# A two-helix minibinder against a DUF2480 family protein

The target is a DUF2480 family protein from Flavobacteriales, and the sequence used here may be only one domain of it.

Target sequence: MIENKIAKSGLETIDVGVFYDSTQKNSIDIKNWLFQEMIIKEKDFKQHLEEHDWSQYENTYVCYYSSVDAIIPNWAWLMIANKLQGNCKRYYNGTPEQFNEILFSEHIQAFDTSPFDSKRVLIKGCGDKEIPSSAFSMLAERLFPTVKSLMFGEACSNVPIYKQKKS

The site lies mostly on two loops. One runs from F35 to K41 and leads into a helix that begins around E42; the other spans V68 to I71. The surface is mixed. F35, M38, I39, I40, V68, A70 and I71 are hydrophobic, K41 is positively charged, and E37, E42 and D69 are negatively charged.

The binder is a 67-residue chain folded as two helices, called helix 1 and helix 2 below.

Starting design: MSEFERILQQFDEFAAMKKRQALRELRRIERESDGGEREERKEEALRRHDELMARVARARRIYIALN

The two are predicted to dock like this:
Amino acid sequence: MIENKIAKSGLETIDVGVFYDSTQKNSIDIKNWLFQEMIIKEKDFKQHLEEHDWSQYENTYVCYYSSVDAIIPNWAWLMIANKLQGNCKRYYNGTPEQFNEILFSEHIQAFDTSPFDSKRVLIKGCGDKEIPSSAFSMLAERLFPTVKSLMFGEACSNVPIYKQKKS
Amino acid sequence: MSEFERILQQFDEFAAMKKRQALRELRRIERESDGGEREERKEEALRRHDELMARVARARRIYIALN
Repeated sequence: MIENKIAKSGLETIDVGVFYDSTQKNSIDIKNWLFQEMIIKEKDFKQHLEEHDWSQYENTYVCYYSSVDAIIPNWAWLMIANKLQGNCKRYYNGTPEQFNEILFSEHIQAFDTSPFDSKRVLIKGCGDKEIPSSAFSMLAERLFPTVKSLMFGEACSNVPIYKQKKS
Repeated sequence: MSEFERILQQFDEFAAMKKRQALRELRRIERESDGGEREERKEEALRRHDELMARVARARRIYIALN
């Protein structure tokens, strides 16, 4: 029988980067479909939608947004959503950064924290991924009720965050 | 309301939105800046706003000329 010495030590590490969704992502900036980068001319906008190749997004996530601060009516956003429906894995009306935060939130909320009950937990961030600061606090919020202690960093260079009161 | 009238209204709404944004920026500059830096930042913000309003007016005239 192989004894689980890691579980007995109570030390566990979580790389927040594991919550990063690696699905291929695309974005649609509607700036070029606007008149003078300010408003929507309905006829021109609809023609752009008909000319656009929506099949290119198969099996990807698609964000659609405006990089210019224009007044975009809700029907225009809904027409884009209609074109994306059935042509991509998932679509989101917002920036890639906003969508990234949503994806982290969903994965962290679905995370099973029970293996970390009464463990000393060290959380760290992968430097080569865009990890929003909100992801760290969301994970910590899930862990605080459950862990013995929480630290940030590496095993030999860390910052204590939380420690359960001794009984 | 006709499409022509709707588009003109959209230009007016866009200009109004940008004016509100410029006013918020000026109030922020008043709170966060001191002395000389404050006046320089206010002048730059007003210059950018004036340039934007000129662009909006020009785009509106182009639309009218085409329709």

The structures here are modelled, and every gain or loss in binding is a computed prediction that no experiment has tested. For the starting design, the model gives no placement on the target that can be trusted. Each trial changes the parent sequence, meaning the best design so far, and a change is kept only if the result ranks above that parent.

## 1. A22N and L66E

The first trial makes two changes, A22N in helix 1 and L66E near the end of helix 2. With no reliable pose for the parent sequence, nothing can be said about what A22 or L66 touches.

The pair comes out ahead in the prediction, and both changes are carried forward. There is now a usable pose. In it, the binder's E66 forms a salt bridge with the target's K41, while N22 touches nothing on the target. Opposite charges attract, so E66 is the likelier contributor, but the two changes are not separated here.

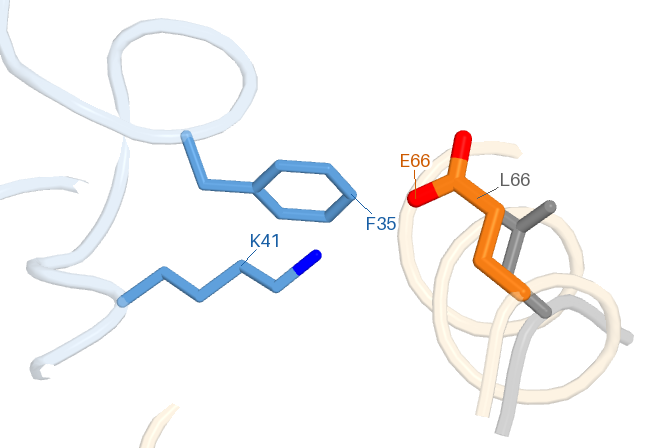
Close-up of L66E, with the old side chain in gray, the new one in orange, and target residues F35 and K41 in blue. Each close-up shows one of several predicted models, with close polar atoms joined by dashes; some don't hold up in repeat predictions, and the text doesn't count them.

## 2. F11R

F11 sits in helix 1 of the binder, where it packs against F35 and I39 of the target. The change F11R swaps this aromatic ring for a long, positively charged side chain.

It falls far behind in the prediction, so F11 stays. The model no longer finds a dependable pose, which leaves no new contacts to describe. A likely reason is that a charged group is costly to bury against hydrophobic residues such as F35 and I39.

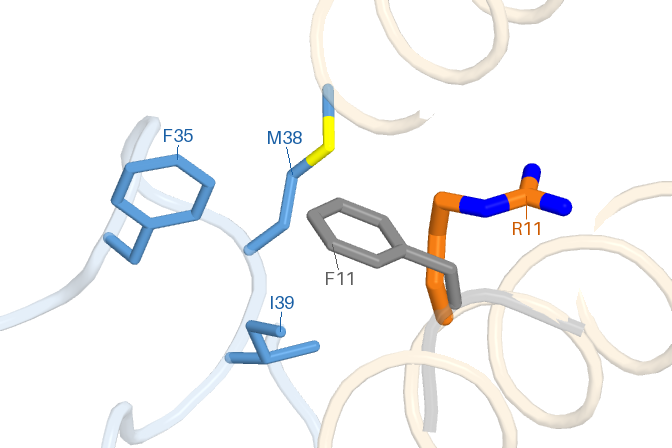
Close-up of F11R, with the variant laid onto the earlier design's pose and target residues F35, M38 and I39 drawn.

## 3. K18E and N67H

K18, in helix 1, lies against the target's D69 and forms a salt bridge with it. N67, in the loop at the binder's end, has no steady contact. This trial combines K18E, which reverses a charge, with N67H.

Together the changes are predicted to weaken binding by a large margin, and the parent sequence stands. The pose is lost here too. K18E would place a negative charge near the negative D69, and that repulsion probably matters, though N67H cannot be ruled out as a contributor.

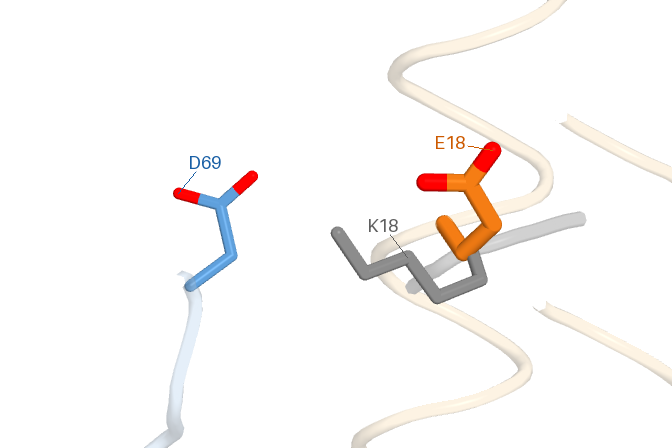
Close-up of K18E, with target residue D69 drawn.

## 4. Q10A

Q10 is in helix 1, next to F11. It packs on the target's I39, and its side chain hydrogen-bonds to the backbone of I40. Q10A removes the polar end of the side chain and leaves a single methyl group.

The change is predicted to strengthen binding, and A10 joins the parent sequence. A10 still packs on I39, but the hydrogen bond is gone, and elsewhere A59 loses its contact with M38. The contact list is therefore shorter and does not explain the gain. One possibility is that a small nonpolar residue is simply easier to bury beside I39.

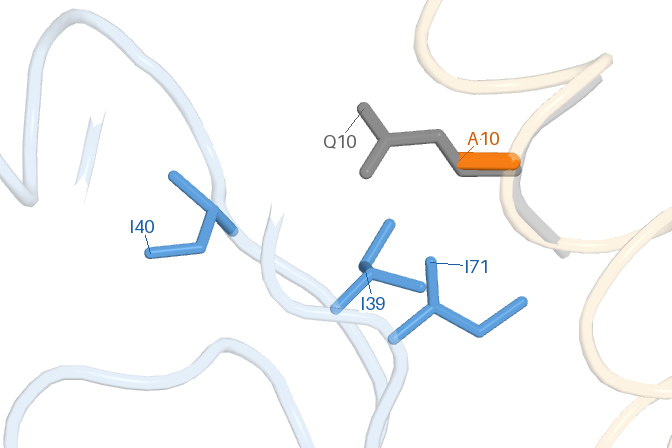
Close-up of Q10A, with target residues I39, I40 and I71 drawn.

## 5. A16P, V56L and I62N

Three changes arrive together. A16, in helix 1, has no steady contact with the target. V56, in helix 2, packs on M38. I62, further along helix 2, makes only slight contact with F35 and Q36. The changes are A16P, V56L and I62N.

The trio comes out far ahead in the prediction and becomes the new parent sequence. N62 now packs on F35 and Q36 and hydrogen-bonds to Q36, L56 still packs on M38, and P16 touches nothing on the target.

Other contacts shift as well. The side chain of E3 gains a hydrogen bond to the backbone of E42, F14 gains packing on D69, and A10 moves from I39 to I71. I7 loses K41, and F11 loses F35. A polar side chain plausibly suits the polar Q36 better than isoleucine does, but the trial cannot divide the credit among its three changes.

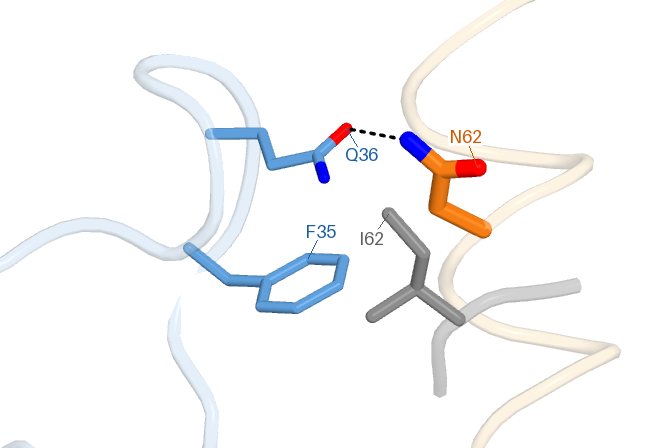
Close-up of I62N, with target residues F35 and Q36 drawn.

## 6. I7V, F11E and L56N

All three positions touch the target in the parent sequence: I7 packs on I39, F11 on M38, I39 and I71, and L56 on M38. The trial makes I7V, F11E and L56N at once.

The result is far behind in the prediction, and none of the changes is kept. No reliable pose remains. F11E and L56N both put polar groups where the binder meets hydrophobic residues, a probable cause of the loss, but the share of each change is unknown.

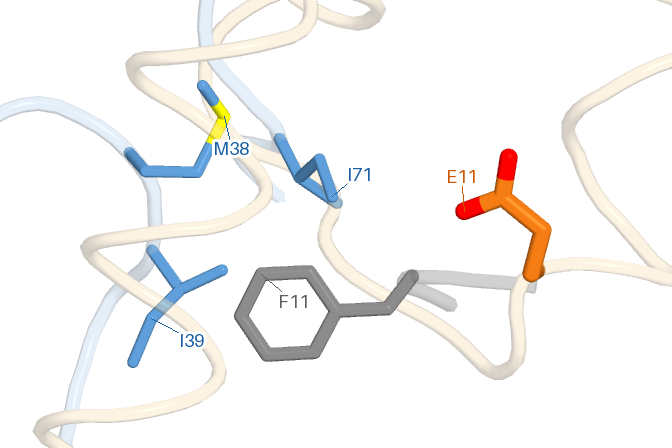
Close-up of F11E, with the variant laid onto the earlier design's pose and target residues M38, I39 and I71 drawn.

## 7. R41L

R41 lies in helix 2, away from the target, and has no steady contact with it. R41L replaces a positive charge with a hydrophobic side chain.

The prediction hardly moves, and the parent sequence is retained. L41 does not reach the target either, which probably explains why the swap matters so little.

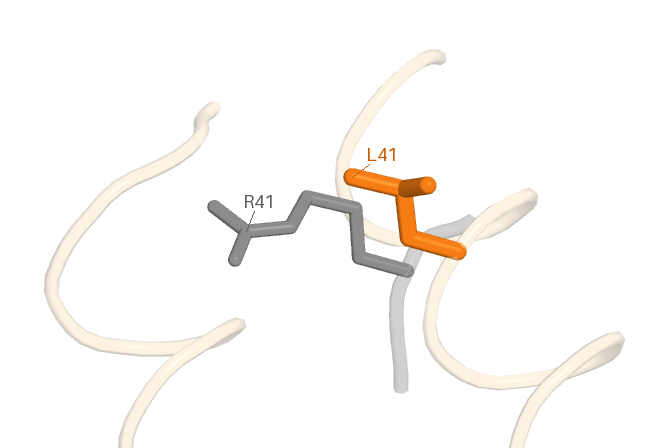
Close-up of R41L, where no target residue is close enough to be drawn.

## 8. R55K, A59V and E66Q

These three changes are all on helix 2. The side chain of R55 hydrogen-bonds to the backbone of E37 and D69, and it also packs on M38. A59 packs on M38. E66 packs on F35 and holds the salt bridge with K41. The changes are R55K, A59V and E66Q.

The combination is predicted to bind about as well as the parent sequence, which stays in place. K55 keeps the hydrogen bond to E37 but loses the one to D69. V59 spreads over F35, Q36 and M38. Q66, which has no charge, still packs on F35 but gives up the salt bridge. In helix 1, A10 loses I71 and F11 loses M38. Gains and losses may roughly cancel.

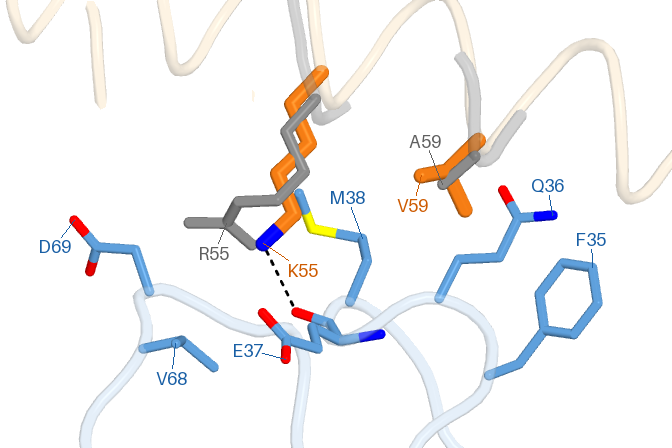
Close-up of R55K and A59V, with target residues F35, Q36, E37, M38, V68 and D69 drawn.

## 9. F11W, R55Y and E66A

Here F11W enlarges the aromatic side chain that packs on M38, I39 and I71. R55Y replaces the arginine that bonds to the backbone of E37 and D69, and E66A removes the partner of K41.

The trio is predicted to weaken binding greatly and is dropped. The model offers no trustworthy pose. R55Y and E66A together remove two positively and negatively charged groups that the parent sequence uses at the interface, a plausible source of trouble, but F11W may also contribute.

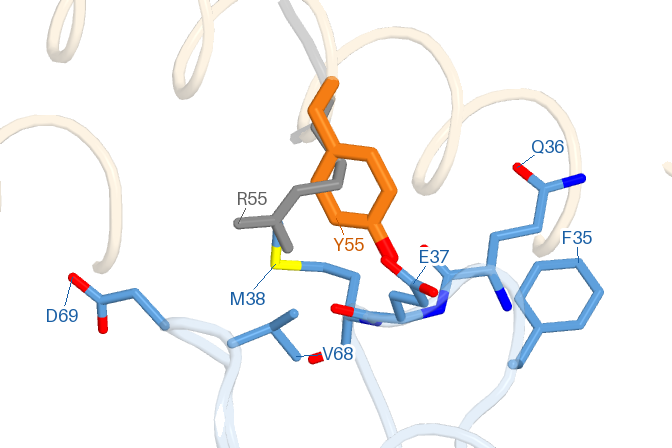
Close-up of R55Y, with the variant laid onto the earlier design's pose and target residues F35, Q36, E37, M38, V68 and D69 drawn.

## 10. E40R

E40 is near the start of helix 2 and has no steady contact with the target. E40R reverses its charge.

Binding is predicted to be essentially unchanged, so E40 remains. R40 makes no target contact either. At this distance from the interface, even a reversed charge seems to count for little.

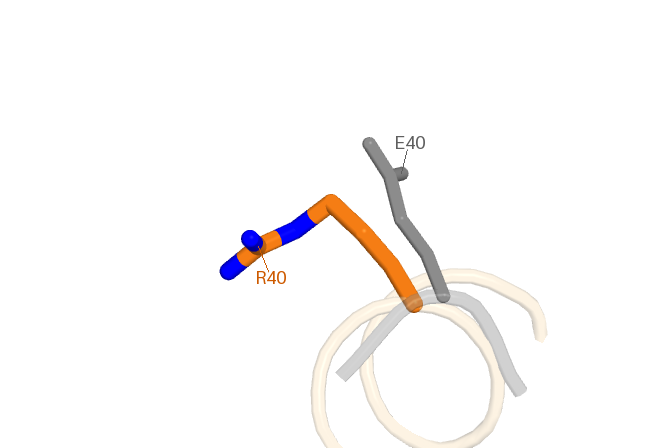
Close-up of E40R, where no target residue is close enough to be drawn.

## 11. R24A

R24, in helix 1, also sits clear of the target. R24A trims it to a small, uncharged side chain.

The variant comes out level with the parent sequence, which is kept. As with R24, nothing on the target is touched by A24, which fits the flat result.

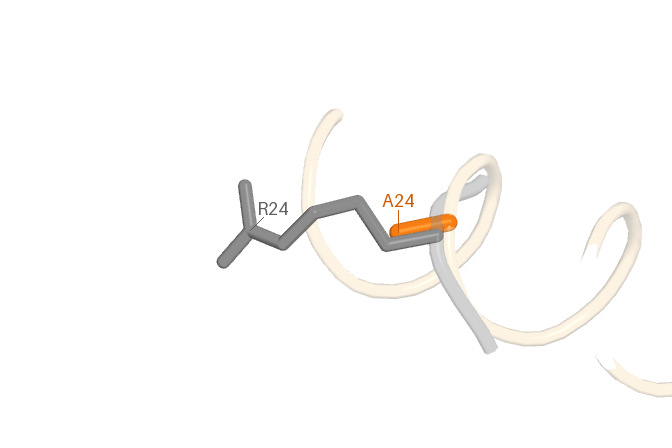
Close-up of R24A, where no target residue is close enough to be drawn.

## 12. E3D and Y63W

The side chain of E3, near the start of helix 1, hydrogen-bonds to the backbone of E42, although its negative charge also lies close to that of E42. Y63, in helix 2, packs on F35, I39 and K41. The changes are E3D and Y63W.

The pair comes out behind in the prediction, and the parent sequence holds. D3 has no steady target contact, perhaps because aspartate is shorter than glutamate. W63 keeps F35 and K41 but loses I39, while F14 picks up M38. Which change costs more is not resolved.

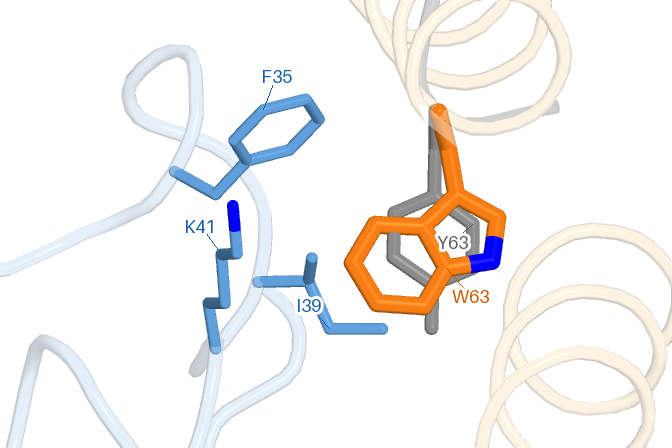
Close-up of Y63W, with target residues F35, I39 and K41 drawn.

## 13. E3Y and I7V

This trial returns to E3, with its hydrogen bond to the backbone of E42, and to I7, which packs on I39. The changes are E3Y and I7V.

Together they are predicted to weaken binding, and neither is adopted. The side chain of Y3 hydrogen-bonds to the backbone of I40 instead of E42. V7 has only a faint contact with I39, and A10 loses I71. Valine is smaller than isoleucine, which may account for the weaker packing at position 7.

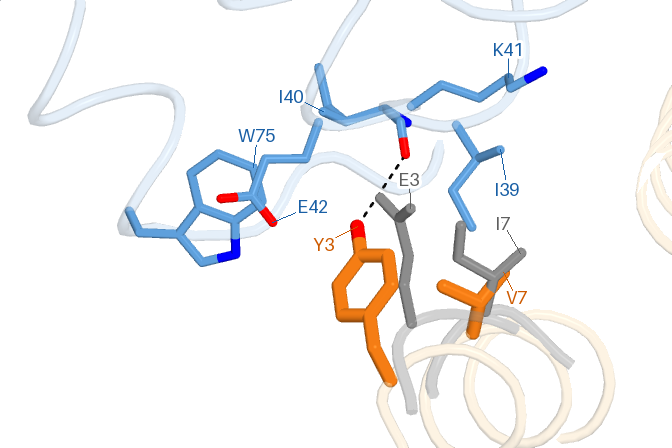
Close-up of E3Y and I7V, with target residues I39, I40, K41, E42 and W75 drawn.

## 14. F11Y and N67G

F11 packs on M38, I39 and I71, and N67 only grazes K41. F11Y adds a hydroxyl group to the ring, while N67G removes the side chain at the binder's end.

The outcome is far behind the parent sequence in the prediction, and both changes are discarded. Y11 touches the same three residues as F11, and G67 has no steady contact. E3 now packs on E42, A10 loses I71, and Y63 loses I39. These modest shifts do not clearly explain so large a drop. The added polar hydroxyl may fit poorly among hydrophobic residues.

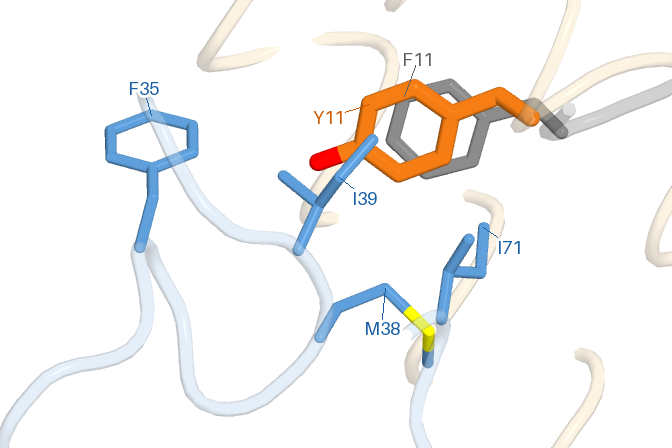
Close-up of F11Y, with target residues F35, M38, I39 and I71 drawn.

## 15. L52A

L52, in helix 2, packs on the target's D69. L52A, made alone, cuts the side chain back to a methyl group.

This single change is predicted to weaken binding by a large margin, and L52 is kept. The pose becomes unreliable. The loss of hydrophobic bulk is the likely cause, though one contact with D69 seems too little to explain the whole effect.

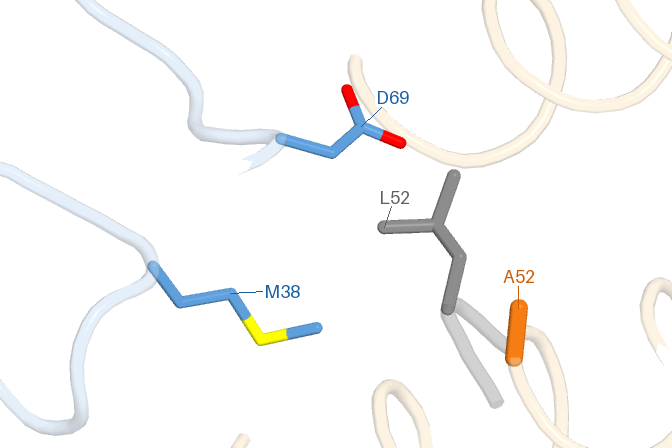
Close-up of L52A, with target residues M38 and D69 drawn.

## 16. F11M

F11M, also made alone, replaces the ring that packs on M38, I39 and I71 with a flexible, nonaromatic side chain.

The variant comes out ahead in the prediction, and M11 enters the parent sequence. M11 packs on I39 and I71 but no longer on M38, and A10 loses I71. With fewer contacts listed, the contacts do not explain the gain. Methionine stays hydrophobic while being more flexible than phenylalanine, which may help it fit.

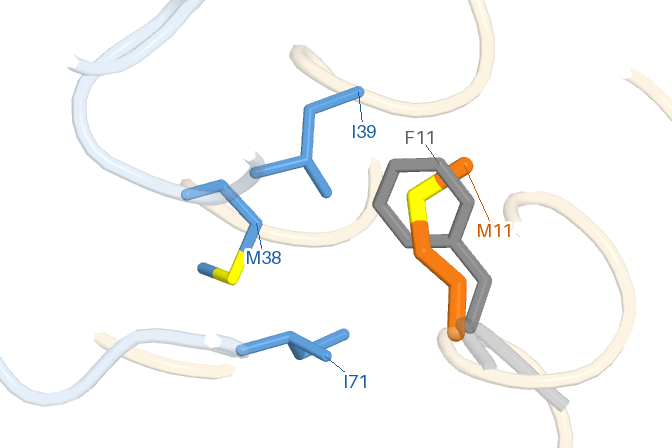
Close-up of F11M, with target residues M38, I39 and I71 drawn.

## 17. M11W

The parent sequence now has M11 packing on I39 and I71. M11W puts a large aromatic side chain in its place, with no other change.

It is predicted to weaken binding by a wide margin, so M11 stays. W11 touches M38 as well as I39 and I71, while A59 loses its contact with Q36. An extra contact thus accompanies a much poorer result. Tryptophan may be too bulky for this spot.

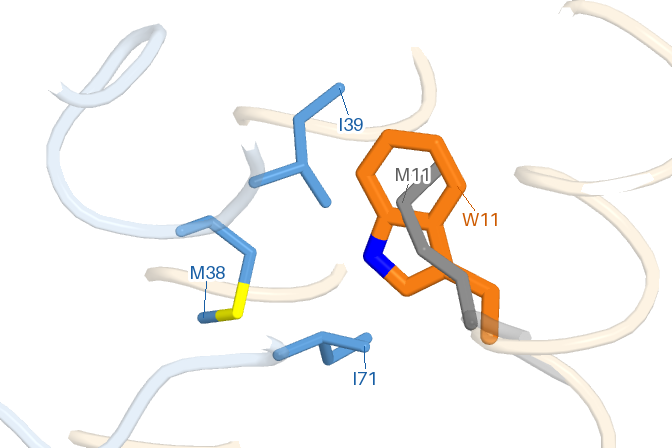
Close-up of M11W, with target residues M38, I39 and I71 drawn.

## 18. S2T and K42I

S2, in the loop before helix 1, and K42, in helix 2, both lack steady contact with the target. The changes are S2T and K42I.

The pair makes next to no difference in the prediction, and the parent sequence is unchanged. Neither T2 nor I42 reaches the target, in keeping with that result.

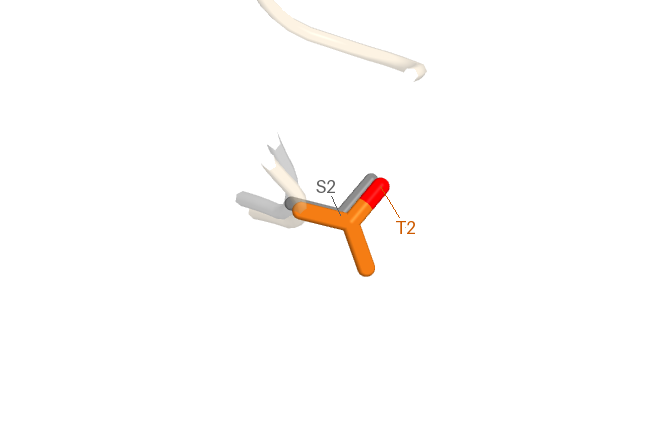
Close-up of S2T, where no target residue is close enough to be drawn.

## The overall best design

The best design is the one from trial 16. It carries Q10A, F11M, A16P, A22N, V56L, I62N and L66E, is predicted to bind far better than the starting design, and has a confident modelled interface.

Final design: MSEFERILQAMDEFAPMKKRQNLRELRRIERESDGGEREERKEEALRRHDELMARLARARRNYIAEN

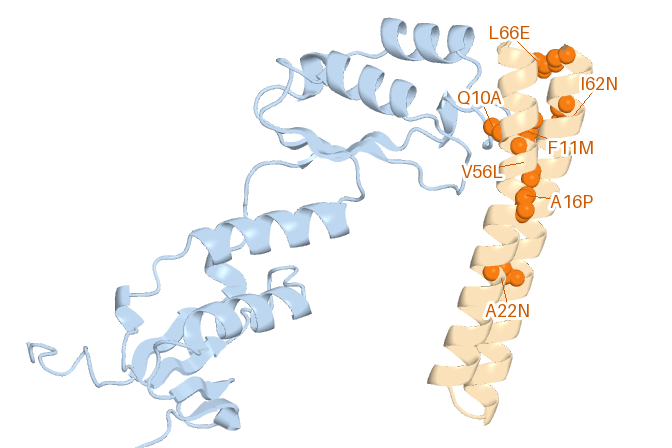
The whole final complex, with the target in pale blue, the binder in pale orange, and the side chains that differ from the start as orange spheres.

## What this target wants from a binder

The predictions favor a hydrophobic center with charged and polar groups placed around it. Position 11 matters most clearly. It faces I39 and I71 and favors methionine over phenylalanine. Arginine and tryptophan each do badly there as single changes, and glutamate and tyrosine appear only in combinations that fall far behind. Next to it, alanine at position 10 is favored over glutamine, even at the cost of a hydrogen bond.

Leucine at position 52 deserves protection, since trimming it alone is costly. Isoleucine at 7 and leucine at 56 look worth keeping for I39 and M38, but their replacements were tested only alongside other changes. Position 59 suits a small residue, and valine is tolerated there in a mixed trial.

Around this center, the favored pattern is lysine at 18 for D69, glutamate at 66 for K41, arginine at 55 for the backbone of E37 and D69, and asparagine at 62 for Q36. The evidence for each comes from combined changes. The salt bridge from E66 may not be essential, because glutamine there, with two other changes, roughly holds level. Glutamate at 3 and tyrosine at 63 are also best left alone on present evidence.

What to avoid is charge or excess bulk at position 11, and probably a negative charge facing D69. A longer contact list is not a reliable guide by itself, as positions 10 and 11 both show. Changes at 24, 40 and 41, which sit away from the target, barely alter the prediction, so effort is better spent at the interface.